Our target was an antibiotic biosynthesis monooxygenase from Alphaproteobacteria, or possibly one domain of it.

Its sequence: MTQKQIQLTGAMICTTERLAEVRAALPEHIRLTRLEPGCLKFDVVERDGGRFEVDELFSDRAAFDAHQARGAASDWARVTAGLPREYEISEV

The 91-residue minibinder we started from: QDEREFLIRAFRAYRRNLRALRRMFEEGGDREDIRERVEVLFESFDAFMNLYFARLAARGSEEDRRVIEEYRRKYEELKREFEELLRRLSQ

Predicted starting complex, target first:
């Protein structure tokens, strides 16, 4: 059976007051994510208005689930707590 | 919520990912790269499992306590797999 890849696309919206902390934490979050088994793509682009656009691709459901678990227990979760997210998750 | 289900699903994902890294090592992959990835995965595994054990314990349900008891044993077993692979990567 061919494993379906998991894609996550969308954006996180950061308030002006929290931009400095989010910007400071982002490079390590990207670095650690790209070290995760099965992370095929993890791109984050900051746009005007505190919009952080994301484009993520994982080799299978297990890779994606472990990514979600690491995120939940990470400093990134603390730093970004409560910020609105507009994500779409799909199989590709 | 689905916190119990997430704990179980995440545990399985950590196990699958550790074993994928072990396979890469056995197939002659870059030892330093693999060691770094195993260390990051292990740190994440410890942090996640202990966070979710605490969350489930705070709910106080009998079913959650049974899952915690089962998965504490599984956590220790997988922790030994992590440690063994790191030991091999150091040789």
């Amino acid at each position: 059976m061919t494993q379906k890849q998991i894609q996550l696309t969308g954006a996180m919206i950061c308030t002006t007051e929290r931009l400095a902390e989010v910007r400071a934490a982002l490079p390590e979050h990207i670095r650690l994510t790209r070290l995760e088994p099965g992370c095929l793509k993890f791109d984050v682009v900051e746009r005007d208005g505190g919009r952080f656009e994301v484009d993520e691709l994982f080799s299978d459901r297990a890779a994606f689930d472990a990514h979600q678990a690491r995120g939940a227990a990470s400093d990134w979760a603390r730093v970004t707590a409560g910020l609105p997210r507009e994500y779409e998750i799909s199989e590709v | 919520q689905d916190e119990r289900e997430f704990l179980i699903r995440a545990f399985r994902a950590y196990r699958r990912n550790l074993r994928a890294l072990r396979r890469m090592f056995e197939e002659g992959g870059d030892r330093e790269d693999i060691r770094e990835r195993v260390e990051v995965l292990f740190e994440s595994f410890d942090a996640f499992m202990n966070l979710y054990f605490a969350r489930l314990a705070a709910r106080g349900s009998e079913e959650d306590r049974r899952v915690i008891e089962e998965y504490r044993r599984k956590y220790e077993e997988l922790k030994r797999e992590f440690e063994e692979l790191l030991r091999r990567l150091s040789q």

The site had two parts: a helix and loop running from target Arg31 to Pro37, and an alanine-rich helical stretch from Ala62 to Ala73. The binder met them with its first two helices. Every structure and outcome here was computed, with a prediction standing in for an assay. Each mutant was compared with the best design so far, the parent.

## Mutant 1

After A10I+Y14M+R16T+R37W, the binder was predicted to bind far more loosely. No reliable pose emerged. In the parent, Ala10 grazed target Ala69 and Tyr14 rested on it, Arg16 paired with target Asp60, and Arg37 hydrogen-bonded to the backbone of target Arg34 and Leu35. Losing both arginines may have removed polar anchors.

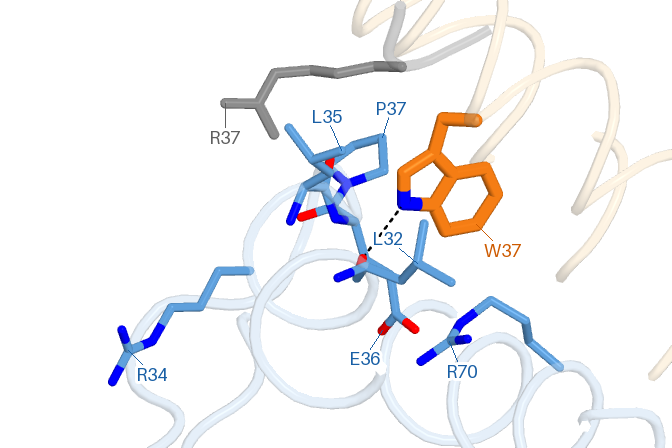
R37W near target Arg34, Leu35 and Glu36, with the old side chain gray, the new one orange and target residues blue. Only one of the repeated predictions is pictured each time, with dashes for its possible hydrogen bonds; only those that persist from model to model count as bonds in the text.

## Mutant 2

Next we examined A13Y+R16I+N17W+R37Y. Predicted binding was greatly diminished, and the binder could not be placed with confidence. Its Ala13 had nestled against target Ala62, Asp65 and Ala66, and its Asn17 against Pro37. Aromatic rings may have crowded that close fit, though the same two arginines were also gone.

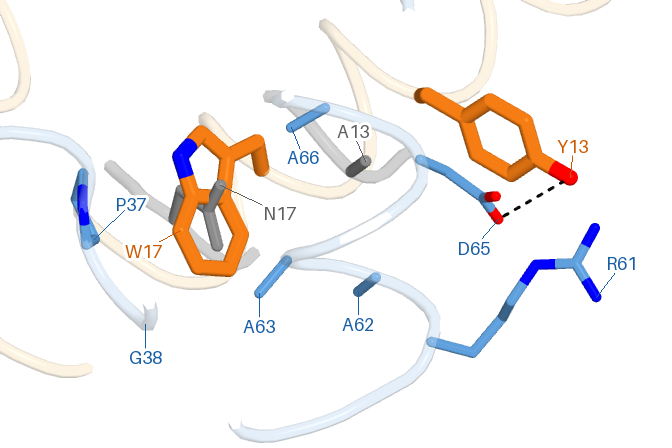
A13Y+N17W near target Pro37, Ala62, Asp65 and Ala66.

## Mutant 3

The L21M+E36W+F48S change sharply decreased computed affinity. Binder Leu21 had touched target Pro37, Glu36 had formed a salt bridge with Arg31, and Phe48 had covered Ala69. The mutant gave up both a charge pair and a large nonpolar side chain, and with no dependable pose we could not say which mattered.

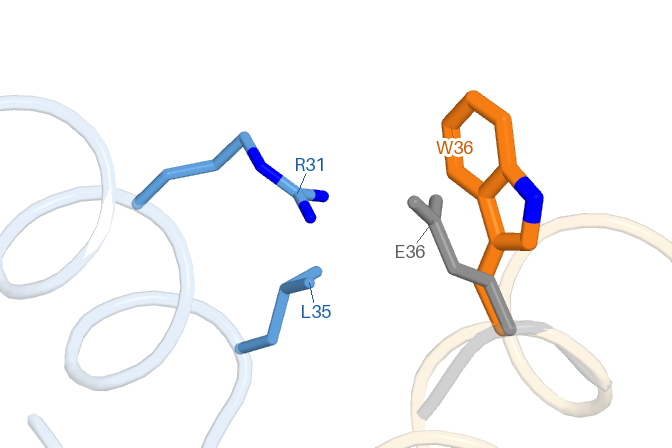
E36W overlaid on the parent's pose, beside target Arg31 and Leu35.

## Mutant 4

With A13I+Y14F+R37Y+S44D in place, the binder plausibly bound much worse in the model. Its position was again uncertain. Binder Ser44 had lain against target Arg70, where an aspartate might offer a charge partner. Any such benefit was hidden in a mutant that also enlarged Ala13 and replaced the hydrogen-bonding Arg37.

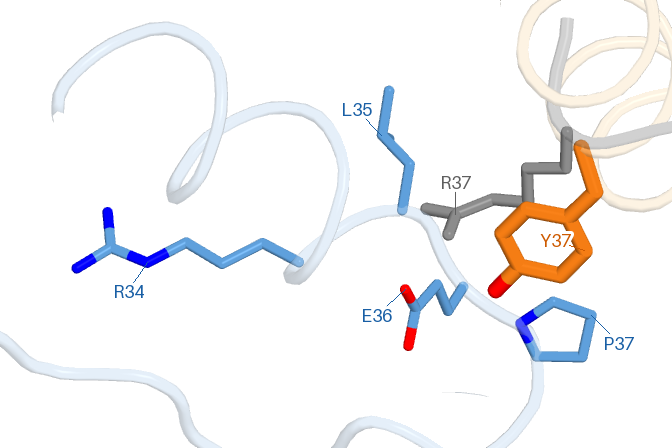
R37Y beside target Arg34, Leu35, Glu36 and Pro37.

## Mutant 5

After Y14F+R16Q+L21I, binding was expected to be far looser. These modest mutations removed a hydroxyl from the binder's ring over target Ala69, the charge facing Asp60, and leucine's shape against Pro37. No credible complex remained to show us the cause.

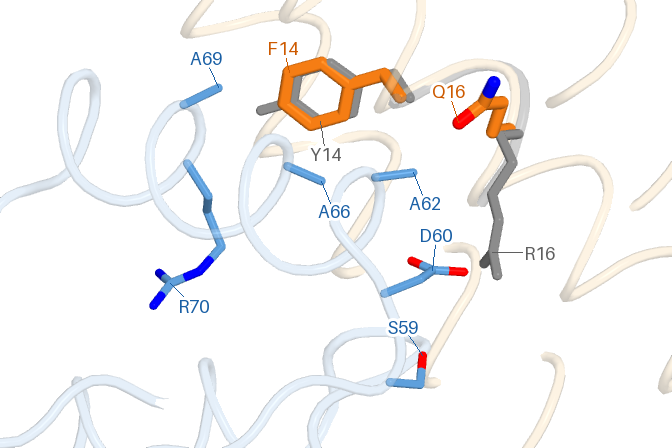
Y14F+R16Q near target Asp60, Ala62, Ala69 and Arg70.

## Mutant 6

Then came R16V+S44E+L51V, which greatly diminished modelled binding. Binder Val16 still touched target Ala62 but lost the Asp60 salt bridge, and the shorter Val51 no longer reached Ala73. Glu44 leaned on target Arg70 without forming a salt bridge. Binder Tyr14 gained a hydrogen bond to that arginine's backbone, apparently too little to compensate.

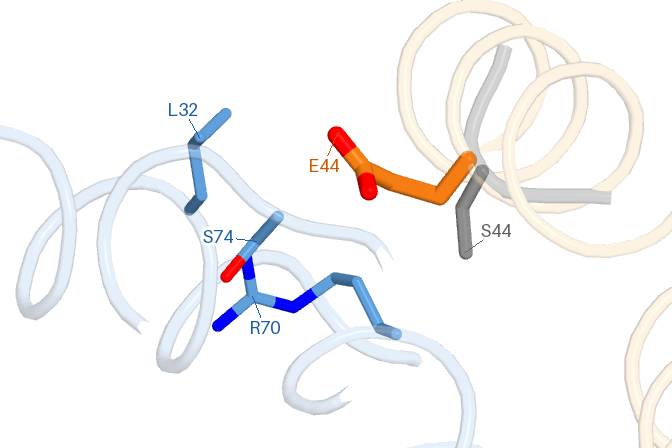
S44E among target Leu32, Arg70 and Ser74.

## Mutant 7

The E3I+L7V+D46V change increased predicted affinity, and this mutant became the parent. None of these positions held a steady target contact, before or after. Elsewhere, binder Phe6 gained contact with target Ala72, Val40 with Leu35, and Phe48 with Ala73. Perhaps the helices settled differently, or shedding two negative charges helped.

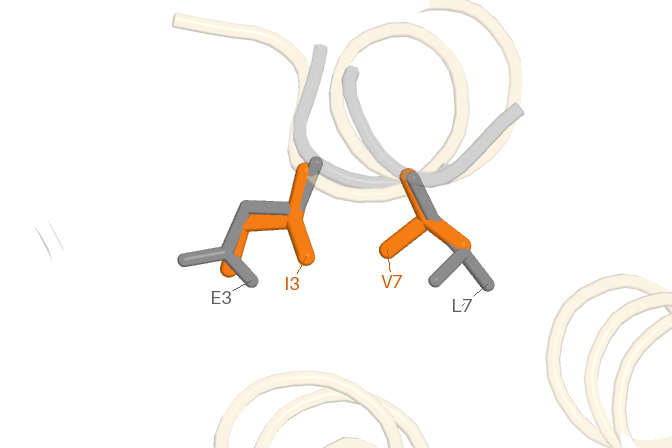
E3I+L7V, with no target residue close enough to draw.

## Mutant 8

With A13M+E36D+A47S+Y52W, the binder was predicted to fare much worse, and its pose became unreliable. In the parent, Tyr52 rested on target Ala72 and Ala47 brushed Ala73. Methionine may have overfilled position 13, while the shorter Asp36 may have fallen short of target Arg31.

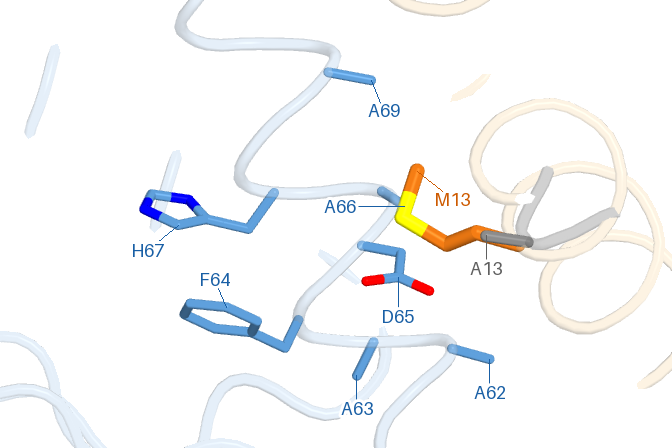
A13M overlaid on the parent's pose, near target Ala62, Asp65 and Ala66.

## Mutant 9

After R9Q+A13V+R16K+A47L, the binder likely bound far more loosely, by prediction. No trustworthy pose was found. Glutamine removed the charge that binder Arg9 had paired with target Asp65, and both alanines grew where they faced the target's helix. Either lost pairing or crowding could have been responsible.

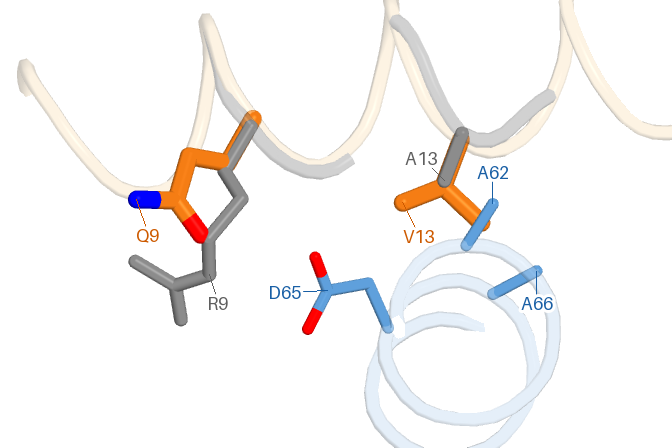
A13V+R9Q overlaid on the parent's pose, near target Ala62, Asp65 and Ala66.

## Mutant 10

Here we examined R12E+N17A+M49Q+F53V, and computed binding fell steeply. Only binder Asn17 had steadily touched the target, lying against Pro37 and, in this parent, hydrogen-bonding to the Ala62 backbone. Alanine lost that bond and merely grazed Pro37. Binder Ala13 also left target Ala62, and Val40 left Leu35. The other mutations could have acted indirectly.

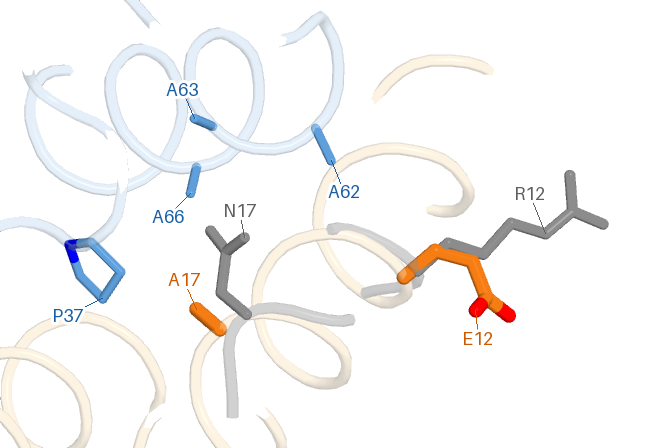
N17A+R12E near target Pro37, Ala62 and Ala66.

## Mutant 11

The A13V+Y14W+L51Q change greatly decreased expected affinity and left the pose unresolved. It put a polar glutamine where binder Leu51 had met target Ala73, and a larger ring by Ala69. Every enlargement of binder Ala13 had now accompanied a lost pose, suggesting little room there, although none was tested alone.

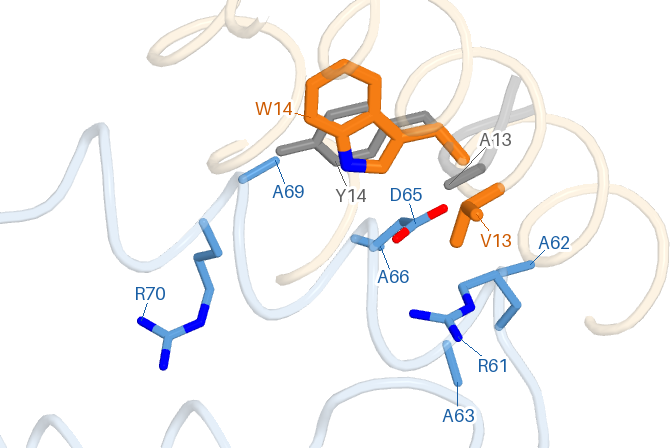
A13V+Y14W overlaid on the parent's pose, near target Ala62, Ala66, Ala69 and Arg70.

## Mutant 12

With N17I+L41M+F45V+R59S in place, the binder was predicted to bind better, and we carried this mutant forward. Binder Ile17 gave up the backbone hydrogen bond but touched target Ala66 as well as Pro37. Met41 kept leucine's contact with Pro37 and added target Glu36. Broader packing around this loop plausibly outweighed binder Val40 losing target Leu32. Positions 45 and 59 stayed off the interface, and no mutation could be credited individually.

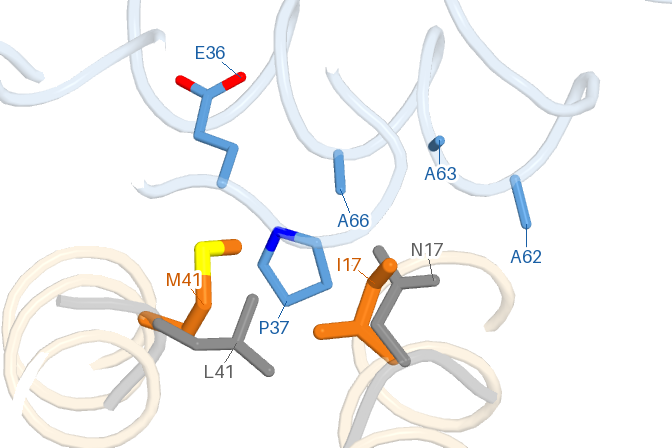
N17I+L41M near target Glu36, Pro37 and Ala66.

## Mutant 13

After R9Y+R16A+M41S, modelled binding was looser. Binder Tyr9 stayed against target Asp65 without the salt bridge, and Ala16 only skimmed Ala62. Ser41 lost target Glu36 and scarcely reached Pro37, while binder Phe6 slipped off Gln68. The interface seemed to have thinned in several places.

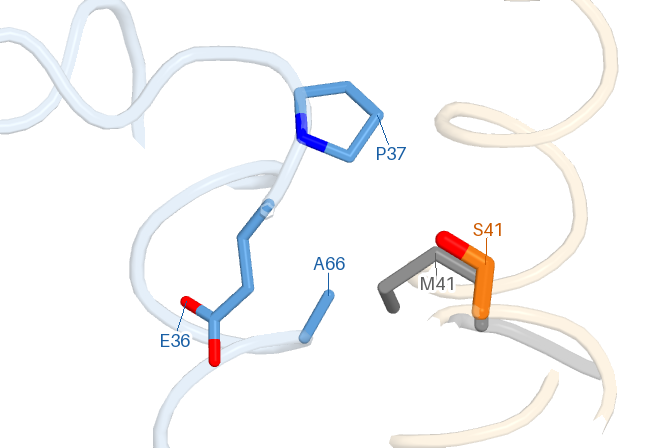
M41S near target Glu36, Pro37 and Ala66.

## Mutant 14

We then examined V40F+S44G+F48A. Predicted binding was severely diminished, with no convincing pose. These neighbors along the binder's second helix had met target Leu35, Arg70 and Ala69, respectively. Added bulk at 40, a helix-loosening glycine at 44 or the missing ring at 48 could each have upset the fit.

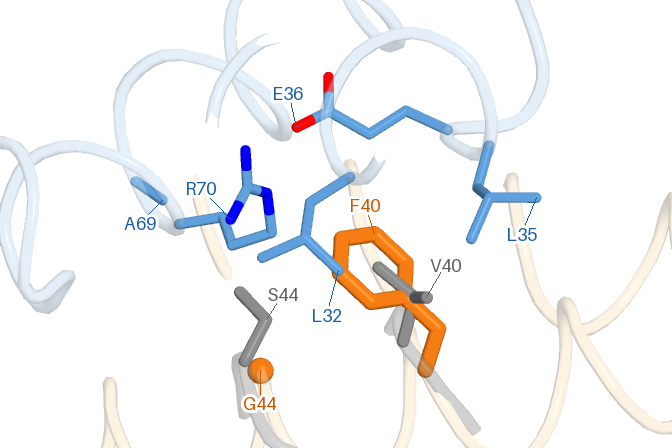
V40F+S44G near target Leu32, Leu35, Ala69 and Arg70.

## Mutant 15

The I17A+M41L+E70R change markedly decreased computed affinity. Binder Ala17 kept target Pro37 but lost Ala66, Leu41 made no lasting contact, and Phe6 left Ala69. The binder's position 70, on its third helix, remained away from the target. Leucine at 41 had reached Pro37 earlier, so its contact seemed to depend on its surroundings.

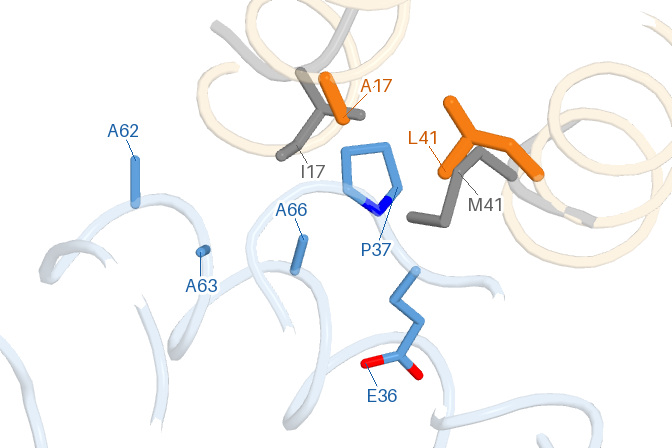
I17A+M41L near target Glu36, Pro37 and Ala66.

## Mutant 16

With Y14F+I17Q+R37K, the binder was expected to bind worse. Phe14 added target Ala66, Gln17 kept its packing and hydrogen-bonded to the Pro37 backbone, and binder Arg16 regained an Asp60 salt bridge that the parent lacked. But Lys37 lost the backbone hydrogen bonds to target Arg34 and Leu35, perhaps because lysine cannot spread its donors as arginine does. Binder Val40 also traded target Leu35 for Leu32, and Met41 lost target Glu36.

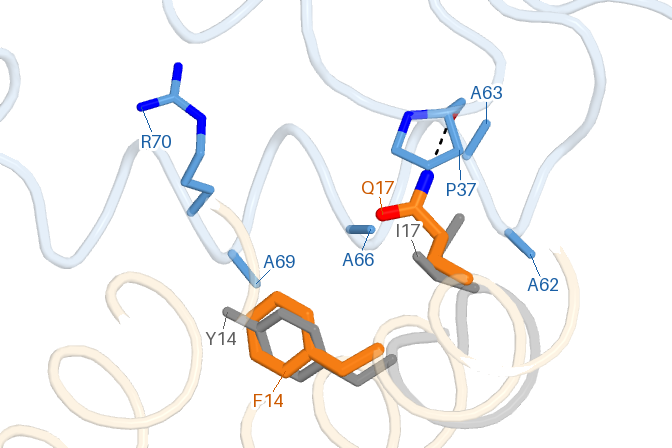
I17Q+Y14F near target Pro37, Ala66 and Ala69.

## Mutant 17

After R9V+Y14F+I17S, the binder was predicted to bind about as before, so the parent stayed. Val9 touched target Asp65 without a salt bridge, Phe14 kept Ala69, and Ser17 only brushed Pro37 and Ala66. Binder Val40 regained target Leu32, while Phe6 lost Gln68 and Ala13 lost Ala62. These contacts did not explain the tie, but Arg9, the Tyr14 hydroxyl and Ile17 all appeared dispensable in this combination.

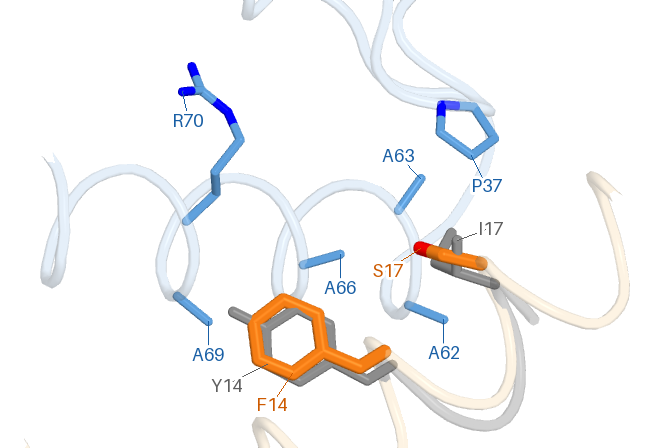
I17S+Y14F near target Pro37, Ala66 and Ala69.

## What the target asked for

The best design was mutant 12, carrying E3I+L7V+N17I+L41M+F45V+D46V+R59S. It was predicted to bind far better than the start, with a confidently modelled interface.

Its sequence: QDIREFVIRAFRAYRRILRALRRMFEEGGDREDIRERVEVMFESVVAFMNLYFARLAASGSEEDRRVIEEYRRKYEELKREFEELLRRLSQ

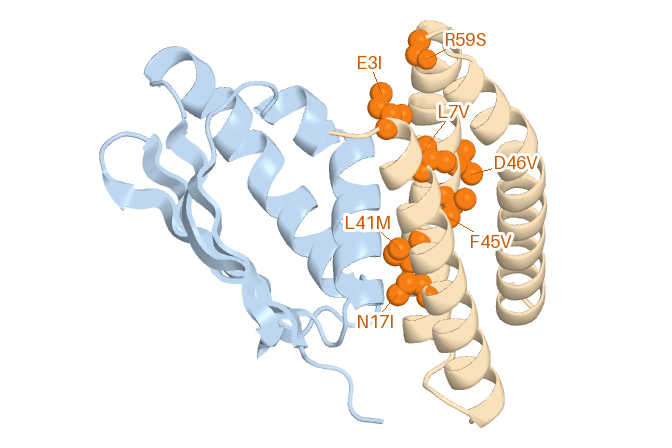
The final complex, with the target pale blue, the binder pale orange and side chains changed from the start as orange spheres.

Because mutations always came in groups, our lessons were inferences. The predictions favored covering the target's Ala69, Ala72 and Ala73 with the binder's large nonpolar and aromatic side chains: Phe6, Tyr14 or Phe14, Phe48, Leu51 and Tyr52. Close to the target's helix they favored small ones, above all binder Ala13, and also Ser44 by target Arg70.

At the target's loop, they favored binder Arg37 for backbone hydrogen bonds, Val40 against Leu35, and Ile17, Leu21 and Met41 around Pro37, although serine at 17 was tolerated in one combination. Salt bridges looked more negotiable: the best design kept binder Arg9 with target Asp65 but did without those to Asp60 and Arg31. What the predictions suggested avoiding was bulk at binder position 13, replacing Arg37, and small or polar side chains at 41, 48 and 51.